# Shaping a minibinder for a four helix bundle protein

The target is a four helix bundle protein from the Microgenomates group.

Target sequence: MQKLVSGYRNLIVWKEAKKLTVLVYELTEKFPRSEDFALKGQMRRAAVSIMSQMAEGWLRRSSKDKLRYLEIAEGSLLELESQGEVAREVKYWNENDYLRFDSQRAKVGYLLFRYKSKIGR

Starting binder sequence: MSFFKRLFDNGKSDKEALDDYQKLVREVRKRAKKGESSESLVRLLMKKVGMSRSEAVSFLKGLKAEEKQ

The predicted pose of the binder on its target:
């Protein structure tokens, strides 16, 4: 019972994706209101999607199905990576903001790679 | 789910993954300080860790960002 209800929440990759999501919300708060339904909304949606897809995949019974959801999560992470580069290039983020974002993004990327590798064995 | 995968539930493999991340970060930074090129490091990650090329490039980019902080 406890494992099924909270299983994905114990995954280190999910915990780090949550930290990334919270960081994205923090760092996009200062975006101009013109971005509310553009870059800001898109980045927040991509970040939340990483977490949701991991939770969906965790509930699947087959490794093939689990990997399909984890690939969707990986796609959202790559989308977020590109969007973070835009935020830097248009000067919504200074260099320190971008470095905080991209270092946490890379950690999630590594952990997602490791989790996918474990499922695919 | 295999028996061994069930045995690693509840964070045992998670701790190993974090430990491996830290070791990998340290190794990559050591090689970069010795002058290894970004392409050489990409190939190392692909060969030794099993990353795809895109995964390796993204990983290195994030490490360079963290290093500059």
């Amino acid at each position: 019972m406890q494992k099924l209800v909270s299983g994905y929440r114990n995954l280190i990759v999910w915990k780090e994706a949550k930290k990334l999501t919270v960081l994205v919300y923090e760092l996009t708060e200062k975006f101009p209101r013109s971005e509310d339904f553009a870059l800001k909304g898109q980045m927040r949606r991509a970040a939340v999607s990483i977490m949701s897809q991991m939770a969906e995949g965790w509930l699947r019974r087959s490794s093939k199905d689990k990997l399909r959801y984890l690939e969707i999560a990986e796609g959202s992470l790559l989308e977020l990576e590109s969007q973070g580069e835009v935020a830097r290039e248009v000067k919504y983020w200074n260099e320190n903001d971008y470095l905080r974002f991209d270092s946490q993004r890379a950690k999630v990327g590594y952990l997602l790679f490791r989790y996918k590798s474990k499922i695919g064995r | 789910m295999s028996f061994f995968k069930r045995l690693f539930d509840n964070g045992k493999s998670d701790k190993e993954a974090l430990d491996d991340y830290q070791k990998l970060v340290r190794e990559v930074r050591k090689r970069a300080k010795k002058g290894e090129s970004s392409e050489s490091l990409v190939r190392l990650l692909m060969k030794k860790v099993g990353m795809s090329r895109s995964e390796a490039v993204s990983f290195l980019k994030g490490l360079k960002a963290e290093e500059k902080q």

All structures and binding changes described here are computed predictions, not measurements.

## Step 1: Y21F

Y21, in the binder's second helix, rests against target K107 and Y110. As a variant of the starting design, Y21F is a weaker predicted binder and is dropped. It cannot be placed reliably on the target, so there are no contacts to show why removing the hydroxyl matters.

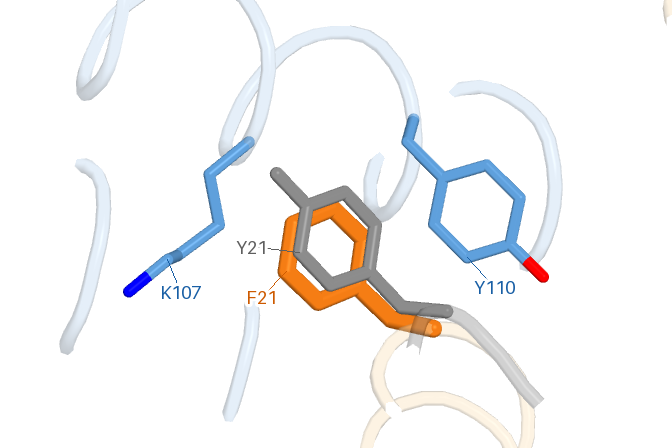
Y21F beside target K107 and Y110, with the old side chain gray, the new one orange and target residues blue. The close-ups each come from a single predicted structure, whose polar contacts are dashed; the discussion ignores those that don't recur across predictions.

## Step 2: L7I and A17F

Binder L7, in helix 1, has no stable target contact, while A17, in helix 2, grazes target Y110, L111 and R114. In summary, the pair is a predicted improvement and is carried forward.

F17 lies against target R114 and K118, and the I7 backbone hydrogen-bonds to R114. An aromatic ring plausibly covers the long hydrocarbon stems of these basic residues better than alanine can, though either substitution could contribute.

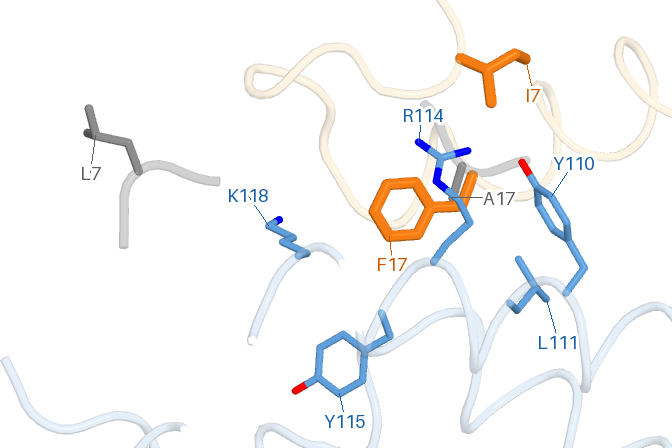
A17F and L7I with target Y110, L111, R114, Y115 and K118.

## Step 3: K12N

Binder K12 holds a positive charge on a loop near target R114, which is also positive. The predicted effect of K12N is stronger binding, and it is kept.

N12 makes no lasting target contact, which suggests that the benefit is relief from repulsion. Elsewhere, binder S58 gains a hydrogen bond to target R105, while I7 loses its bond to target R114 and F8 leaves target F113.

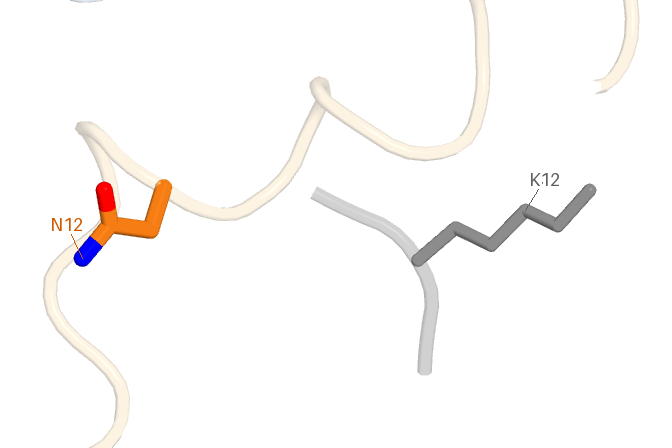
K12N, with the old binder overlaid on the new pose and no target residue near enough to draw.

## Step 4: F17L and A65D

Binder F17 now covers target R114, Y115 and K118, and A65, in helix 4, meets target L99. Together, F17L and A65D are predicted to impair binding severely, and both are dropped.

L17 reaches only R114. D65 still meets L99 but brings a negative charge near target D102, and binder D14 loses its hydrogen bond to the target I12 backbone. Reduced coverage and repulsion may both matter.

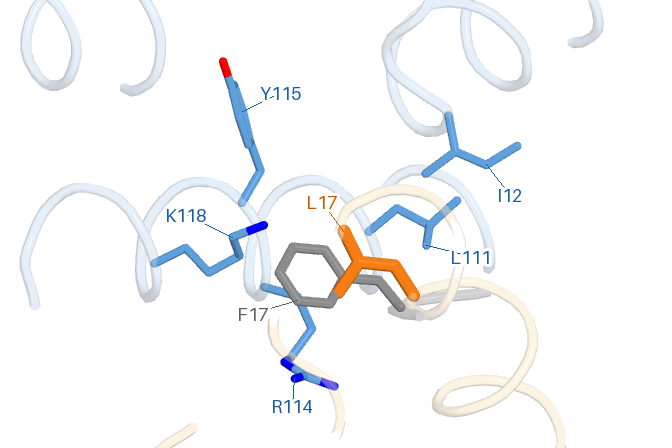
F17L with target I12, L111, R114, Y115 and K118.

## Step 5: N10W and E16T

Neither binder N10, in a loop, nor E16, in helix 2, touches the target consistently. With N10W and E16T in place, the target is predicted to be engaged worse than by the best design so far, which stays unchanged.

Neither new residue finds a partner, and binder D20 gains contact with target R114. The contacts do not explain the decline.

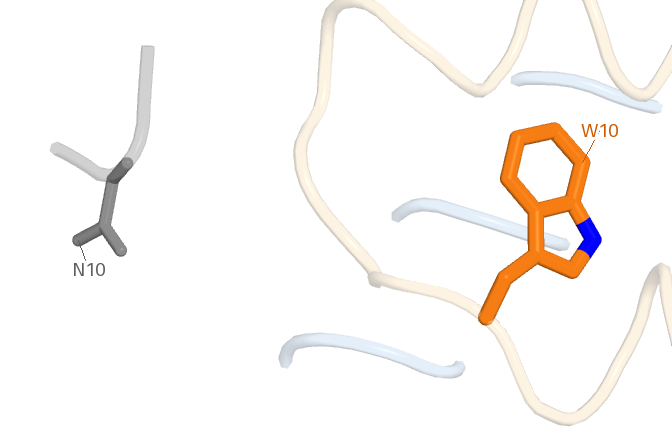
N10W, with the old binder overlaid on the new pose and no target residue near enough to draw.

## Step 6: Y21F

Binder Y21 still rests on target K107 and Y110, now in a design carrying I7, N12 and F17. As a variant of this design, Y21F is again a weaker predicted binder and is set aside.

The ring keeps both partners, but binder S58 loses a hydrogen bond to target R105, so the cost may be indirect.

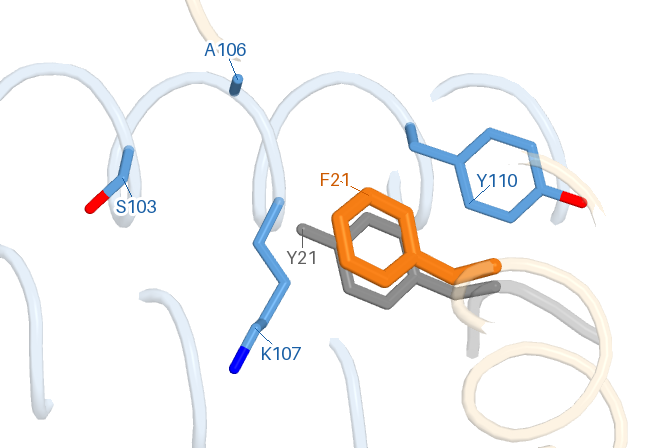
Y21F with target S103, A106, K107 and Y110.

## Step 7: D14I and A65R

Binder D14, early in helix 2, sits against target L11 and I12 and hydrogen-bonds to the I12 backbone; A65 contacts target L99. D14I with A65R amounts to a large predicted setback and is discarded.

No dependable binding arrangement emerges. An isoleucine side chain cannot make aspartate's hydrogen bond, and arginine may be too bulky beside L99, but the two effects cannot be separated.

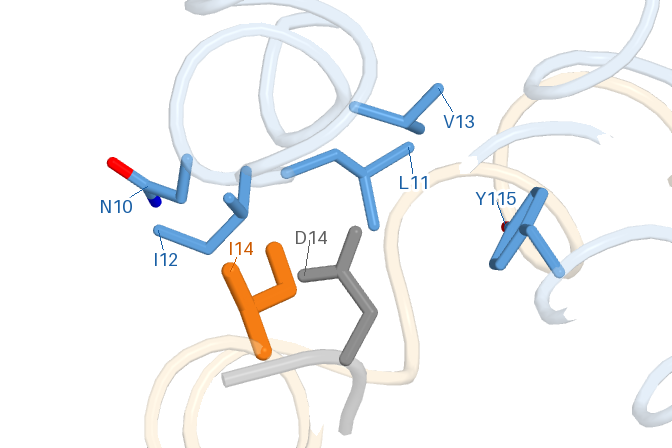
D14I overlaid on the earlier design's pose, with target N10, L11, I12, V13 and Y115.

## Step 8: Y21F, Q22H, V49E and E55Q

Binder Y21 contacts target K107 and Y110, while its neighbor Q22 has no regular partner. V49 in helix 3 and E55 in helix 4 both touch target F113, with E55 close to the like charge of target E74. For the four substitutions together, the computed effect is stronger binding, and all are kept.

F21 retains its partners, H22 stays unengaged, and E49 hydrogen-bonds to target Y110. Q55 keeps the F113 contact without the charge, plausibly easing repulsion. Binder L18, D20 and A65 gain contacts with target L111, R114 and S103, respectively. Since Y21F alone is predicted to be unfavorable, its companions may offset or alter its effect.

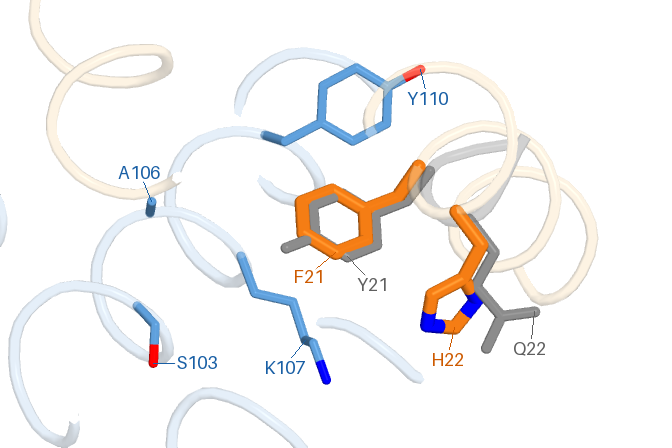
Y21F and Q22H with target S103, A106, K107 and Y110.

## Step 9: N10S and K15E

Binder N10 brushes target K3, and K15, in helix 2, brushes target I12. N10S with K15E probably makes no appreciable difference to predicted binding, and neither is adopted.

S10 has no stable contact, while E15 settles more closely against I12. An extra contact need not bring a net gain.

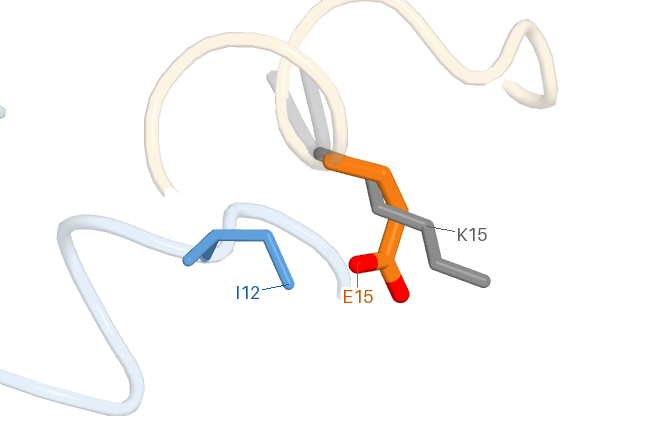
K15E beside target I12.

## Step 10: R26A and V57A

Binder R26 in helix 2 and V57 in helix 4 lack persistent target contacts. With alanine at both, the target is predicted to be engaged about as well as before, so the design stays unchanged.

Neither alanine engages the target, which may explain the tolerance. Binder E49 gains packing against target Y110, while S13 loses a backbone hydrogen bond to target K118 and A65 leaves target S103.

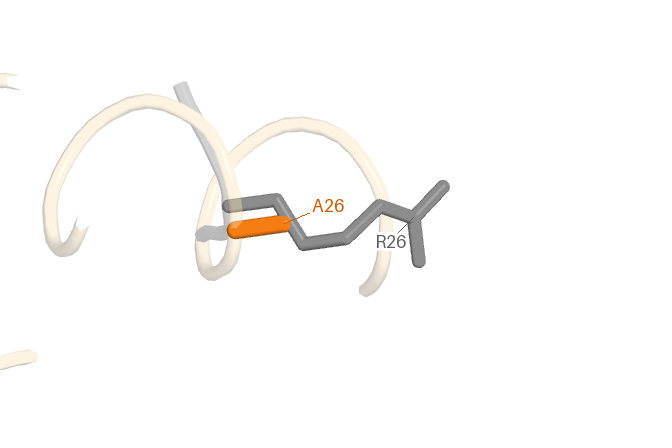
R26A, with no target residue near enough to draw.

## Step 11: F8L and N10D

Binder F8, in helix 1, only skims target K118, as binder N10 does target K3. The variant with F8L and N10D is predicted to be an about equally effective binder and is not retained.

L8 has no regular partner, and D10 approaches K118, perhaps too loosely for the opposite charges to help. Binder A65 gains contact with target D102, while E49 loses its hydrogen bond to target Y110.

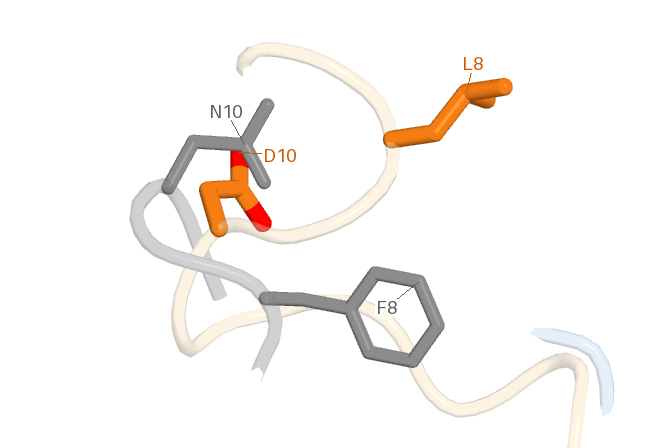
F8L and N10D, with the old binder overlaid on the new pose and no target residue near enough to draw.

## Step 12: S13W, F17E, G62D and K68L

In binder helix 2, the S13 backbone hydrogen-bonds to target K118, and F17 covers target R114, Y115 and K118. In helix 4, G62 grazes target D102, S103, R105 and A106, and K68 leans on target L99. Overall, the four substitutions are a large predicted setback and are rejected.

The variant has no reliable position on the target. Losing the F17 ring and adding an acid near target D102 are plausible causes, though neither is isolated.

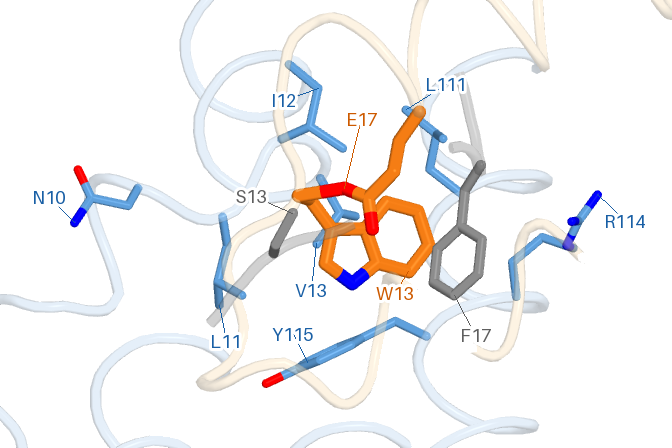
F17E and S13W with target N10, L11, I12, V13, L111, R114 and Y115.

## Step 13: L63V and E66G

In binder helix 4, L63 has no lasting target contact and E66 lightly touches target S103. The expected effect of L63V with E66G is stronger binding, and both are carried forward.

Contacts at these positions hardly change, but the binder's terminal Q69 now lies against target L99 and R100 and hydrogen-bonds to the L99 backbone. The smaller residues may let the end of the helix settle toward the target.

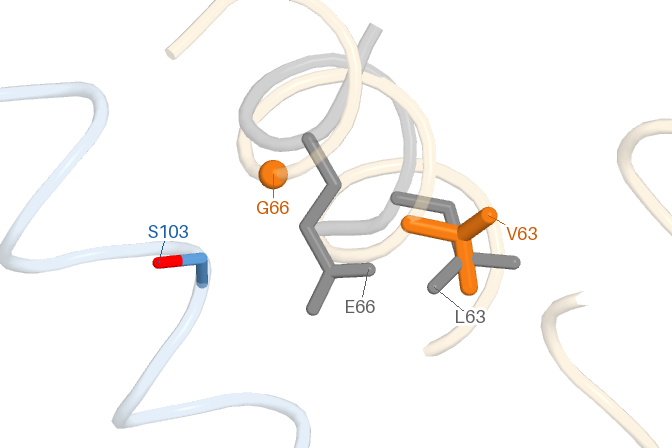
E66G and L63V with target S103.

## Step 14: K15E

Binder K15 still makes only glancing contact with target I12. On its own, K15E is predicted to make essentially no difference to binding and is left out.

E15 touches I12 just as lightly, and binder N12 gains contact with target W58. The sign of the charge at position 15 appears to matter little.

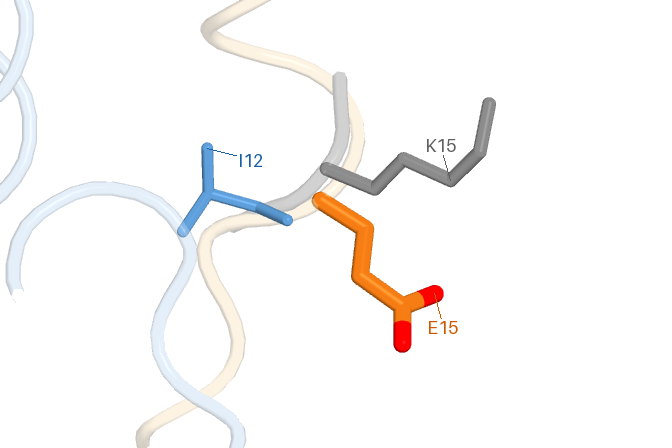
K15E with target I12.

## Step 15: G11P, V25S, R29I and E67A

Binder G11, in a loop, shares a backbone-to-backbone hydrogen bond with target L11. V25 and R29 in helix 2 and E67 in helix 4 have no consistent target partners. With all four substitutions in place, the target is predicted to be engaged better than by the best design so far, and they are kept.

P11 gives up that bond and rests on target N10. Binder D20 gains contact with target Y110, while S58 loses a hydrogen bond to target R105. Proline may usefully stiffen the loop, but the other substitutions could also contribute.

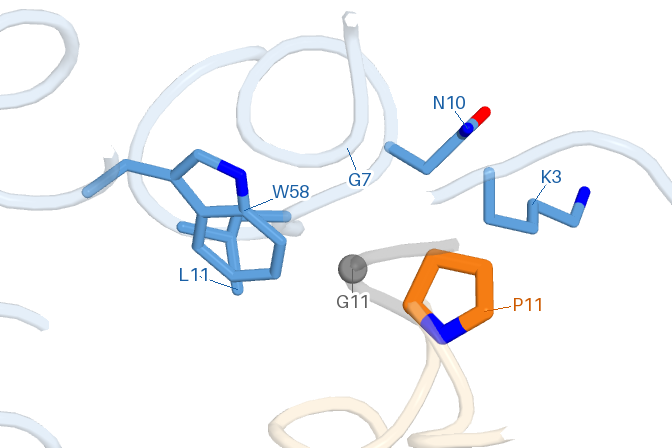
G11P with target K3, G7, N10, L11 and W58.

## Step 16: D14F, M51Y, G62W and A65Y

Binder D14 contacts target L11 and I12 and now hydrogen-bonds to the backbones of I12 and V13. Loop residue M51 lies against target Y110 and F113, G62 skims the target helix around R105, and A65 meets target L99. The variant with aromatics at all four positions is a far weaker predicted binder and is discarded.

No trustworthy complex is predicted. The rings may crowd closely fitting surfaces, and phenylalanine cannot replace D14's hydrogen bonds.

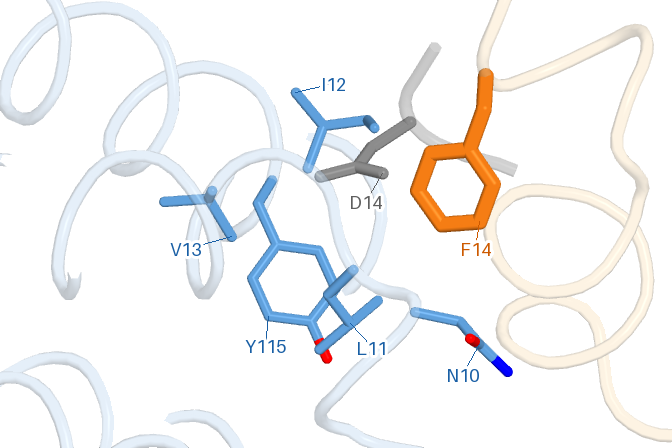
D14F with target N10, L11, I12, V13 and Y115.

## Step 17: R6A

Binder R6, in helix 1, has no sustained target contact. In short, R6A is a neutral change in predicted binding and is not adopted. A6 is equally unengaged, suggesting that this side chain contributes little to the interface.

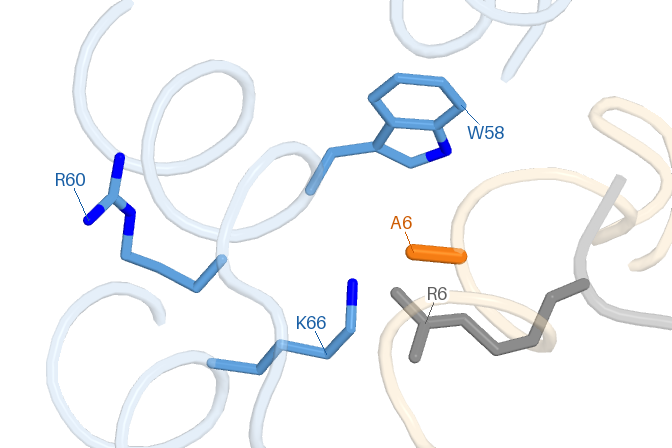
R6A, with the old binder overlaid on the new pose, alongside target W58, R60 and K66.

## Step 18: K34Q and S54R

Neither binder K34 in helix 2 nor S54 in helix 4 regularly meets the target. For K34Q with S54R, the predicted effect is neither stronger nor weaker binding, so the design stays as it is.

Q34 remains unengaged, while R54 reaches target L78. That contact may be too peripheral to help.

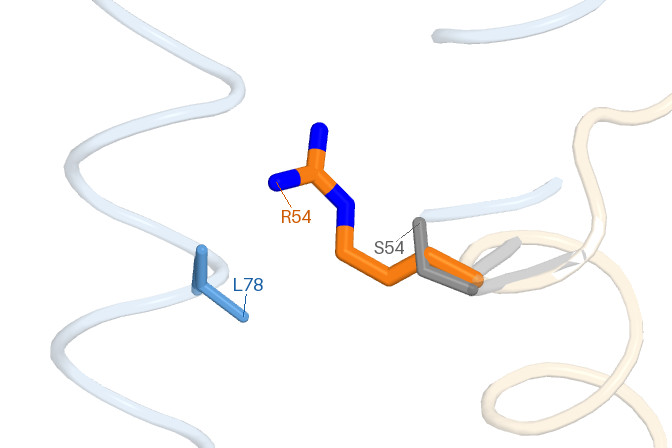
S54R beside target L78.

## Step 19: S13A, E49K, V63I and A65M

Binder S13 hydrogen-bonds to target K118 through both backbone and side chain. E49 now only grazes target Y110 and F113, V63 brushes target A106, and A65 contacts target L99. Together, the substitutions are predicted to impair binding and are dropped.

A13 loses both bonds and merely brushes target N10, while K49 brings a positive charge near target R114. I63 still skims A106, and binder Q69 leaves target R100. There are gains too: M65 spreads over target Y98, L99 and D102, binder F4 meets target W58 and K66, and I7 meets target L11. The lost bonds and added repulsion may outweigh this extra packing.

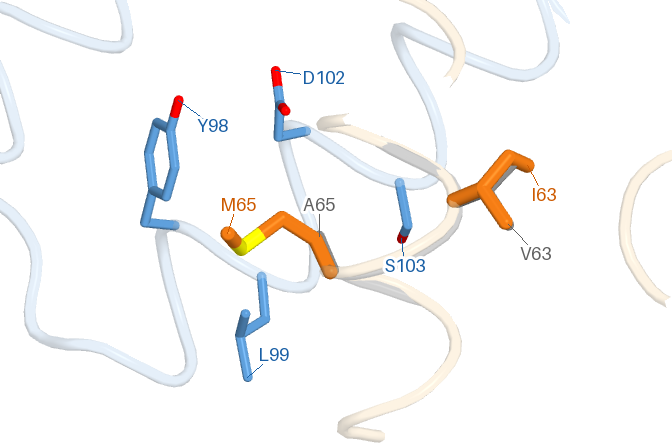
A65M and V63I with target Y98, L99, D102 and S103.

## The final design

The best design comes from step 15 and is predicted to bind far better than the start. It carries L7I, G11P, K12N, A17F, Y21F, Q22H, V25S, R29I, V49E, E55Q, L63V, E66G and E67A.

Final sequence: MSFFKRIFDNPNSDKEFLDDFHKLSREVIKRAKKGESSESLVRLLMKKEGMSRSQAVSFLKGVKAGAKQ

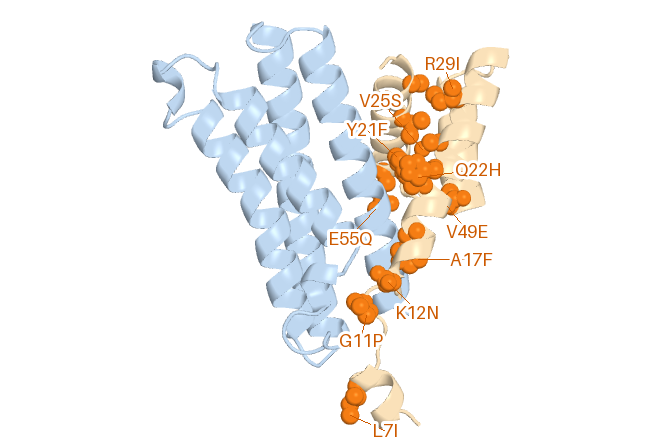
The whole final complex, with the target pale blue, the binder pale orange and side chains that differ from the start as orange spheres.

## What this target wants from a binder

The predictions favor a largely nonpolar face against the target helix from K107 to K118. An aromatic ring at binder position 17 covers target R114, Y115 and K118. Binder F21, L24, M51 and F59 gather around target Y110, L18 spans target I12 and K107, and neutral Q55 lies on target F113. Position 21 accommodates either ring tried, although tyrosine is predicted to do better when that is the only difference.

Around this face, the favored design uses polar anchors. Binder D14 hydrogen-bonds to the target backbone at I12 and V13, S13 bonds to target K118, and D20 forms a salt bridge with target R114. In helix 4, S58 bonds to target E81 and R105, and K61 pairs with target E81, E85 and D102. Binder A65, K68 and Q69 close around target L99. Several of these positions are never varied, so their roles rest on the modelled structure alone.

The predictions argue against like charges across the interface, such as lysine at binder position 12 or 49 near target R114, or an acid near target E74 or D102. They also favor keeping D14 and F17 and leaving positions 62 and 65 small. Every large predicted loss combines a replacement at 14 or 17 with a larger residue at 62 or 65, so the safest reading is to avoid both kinds of change.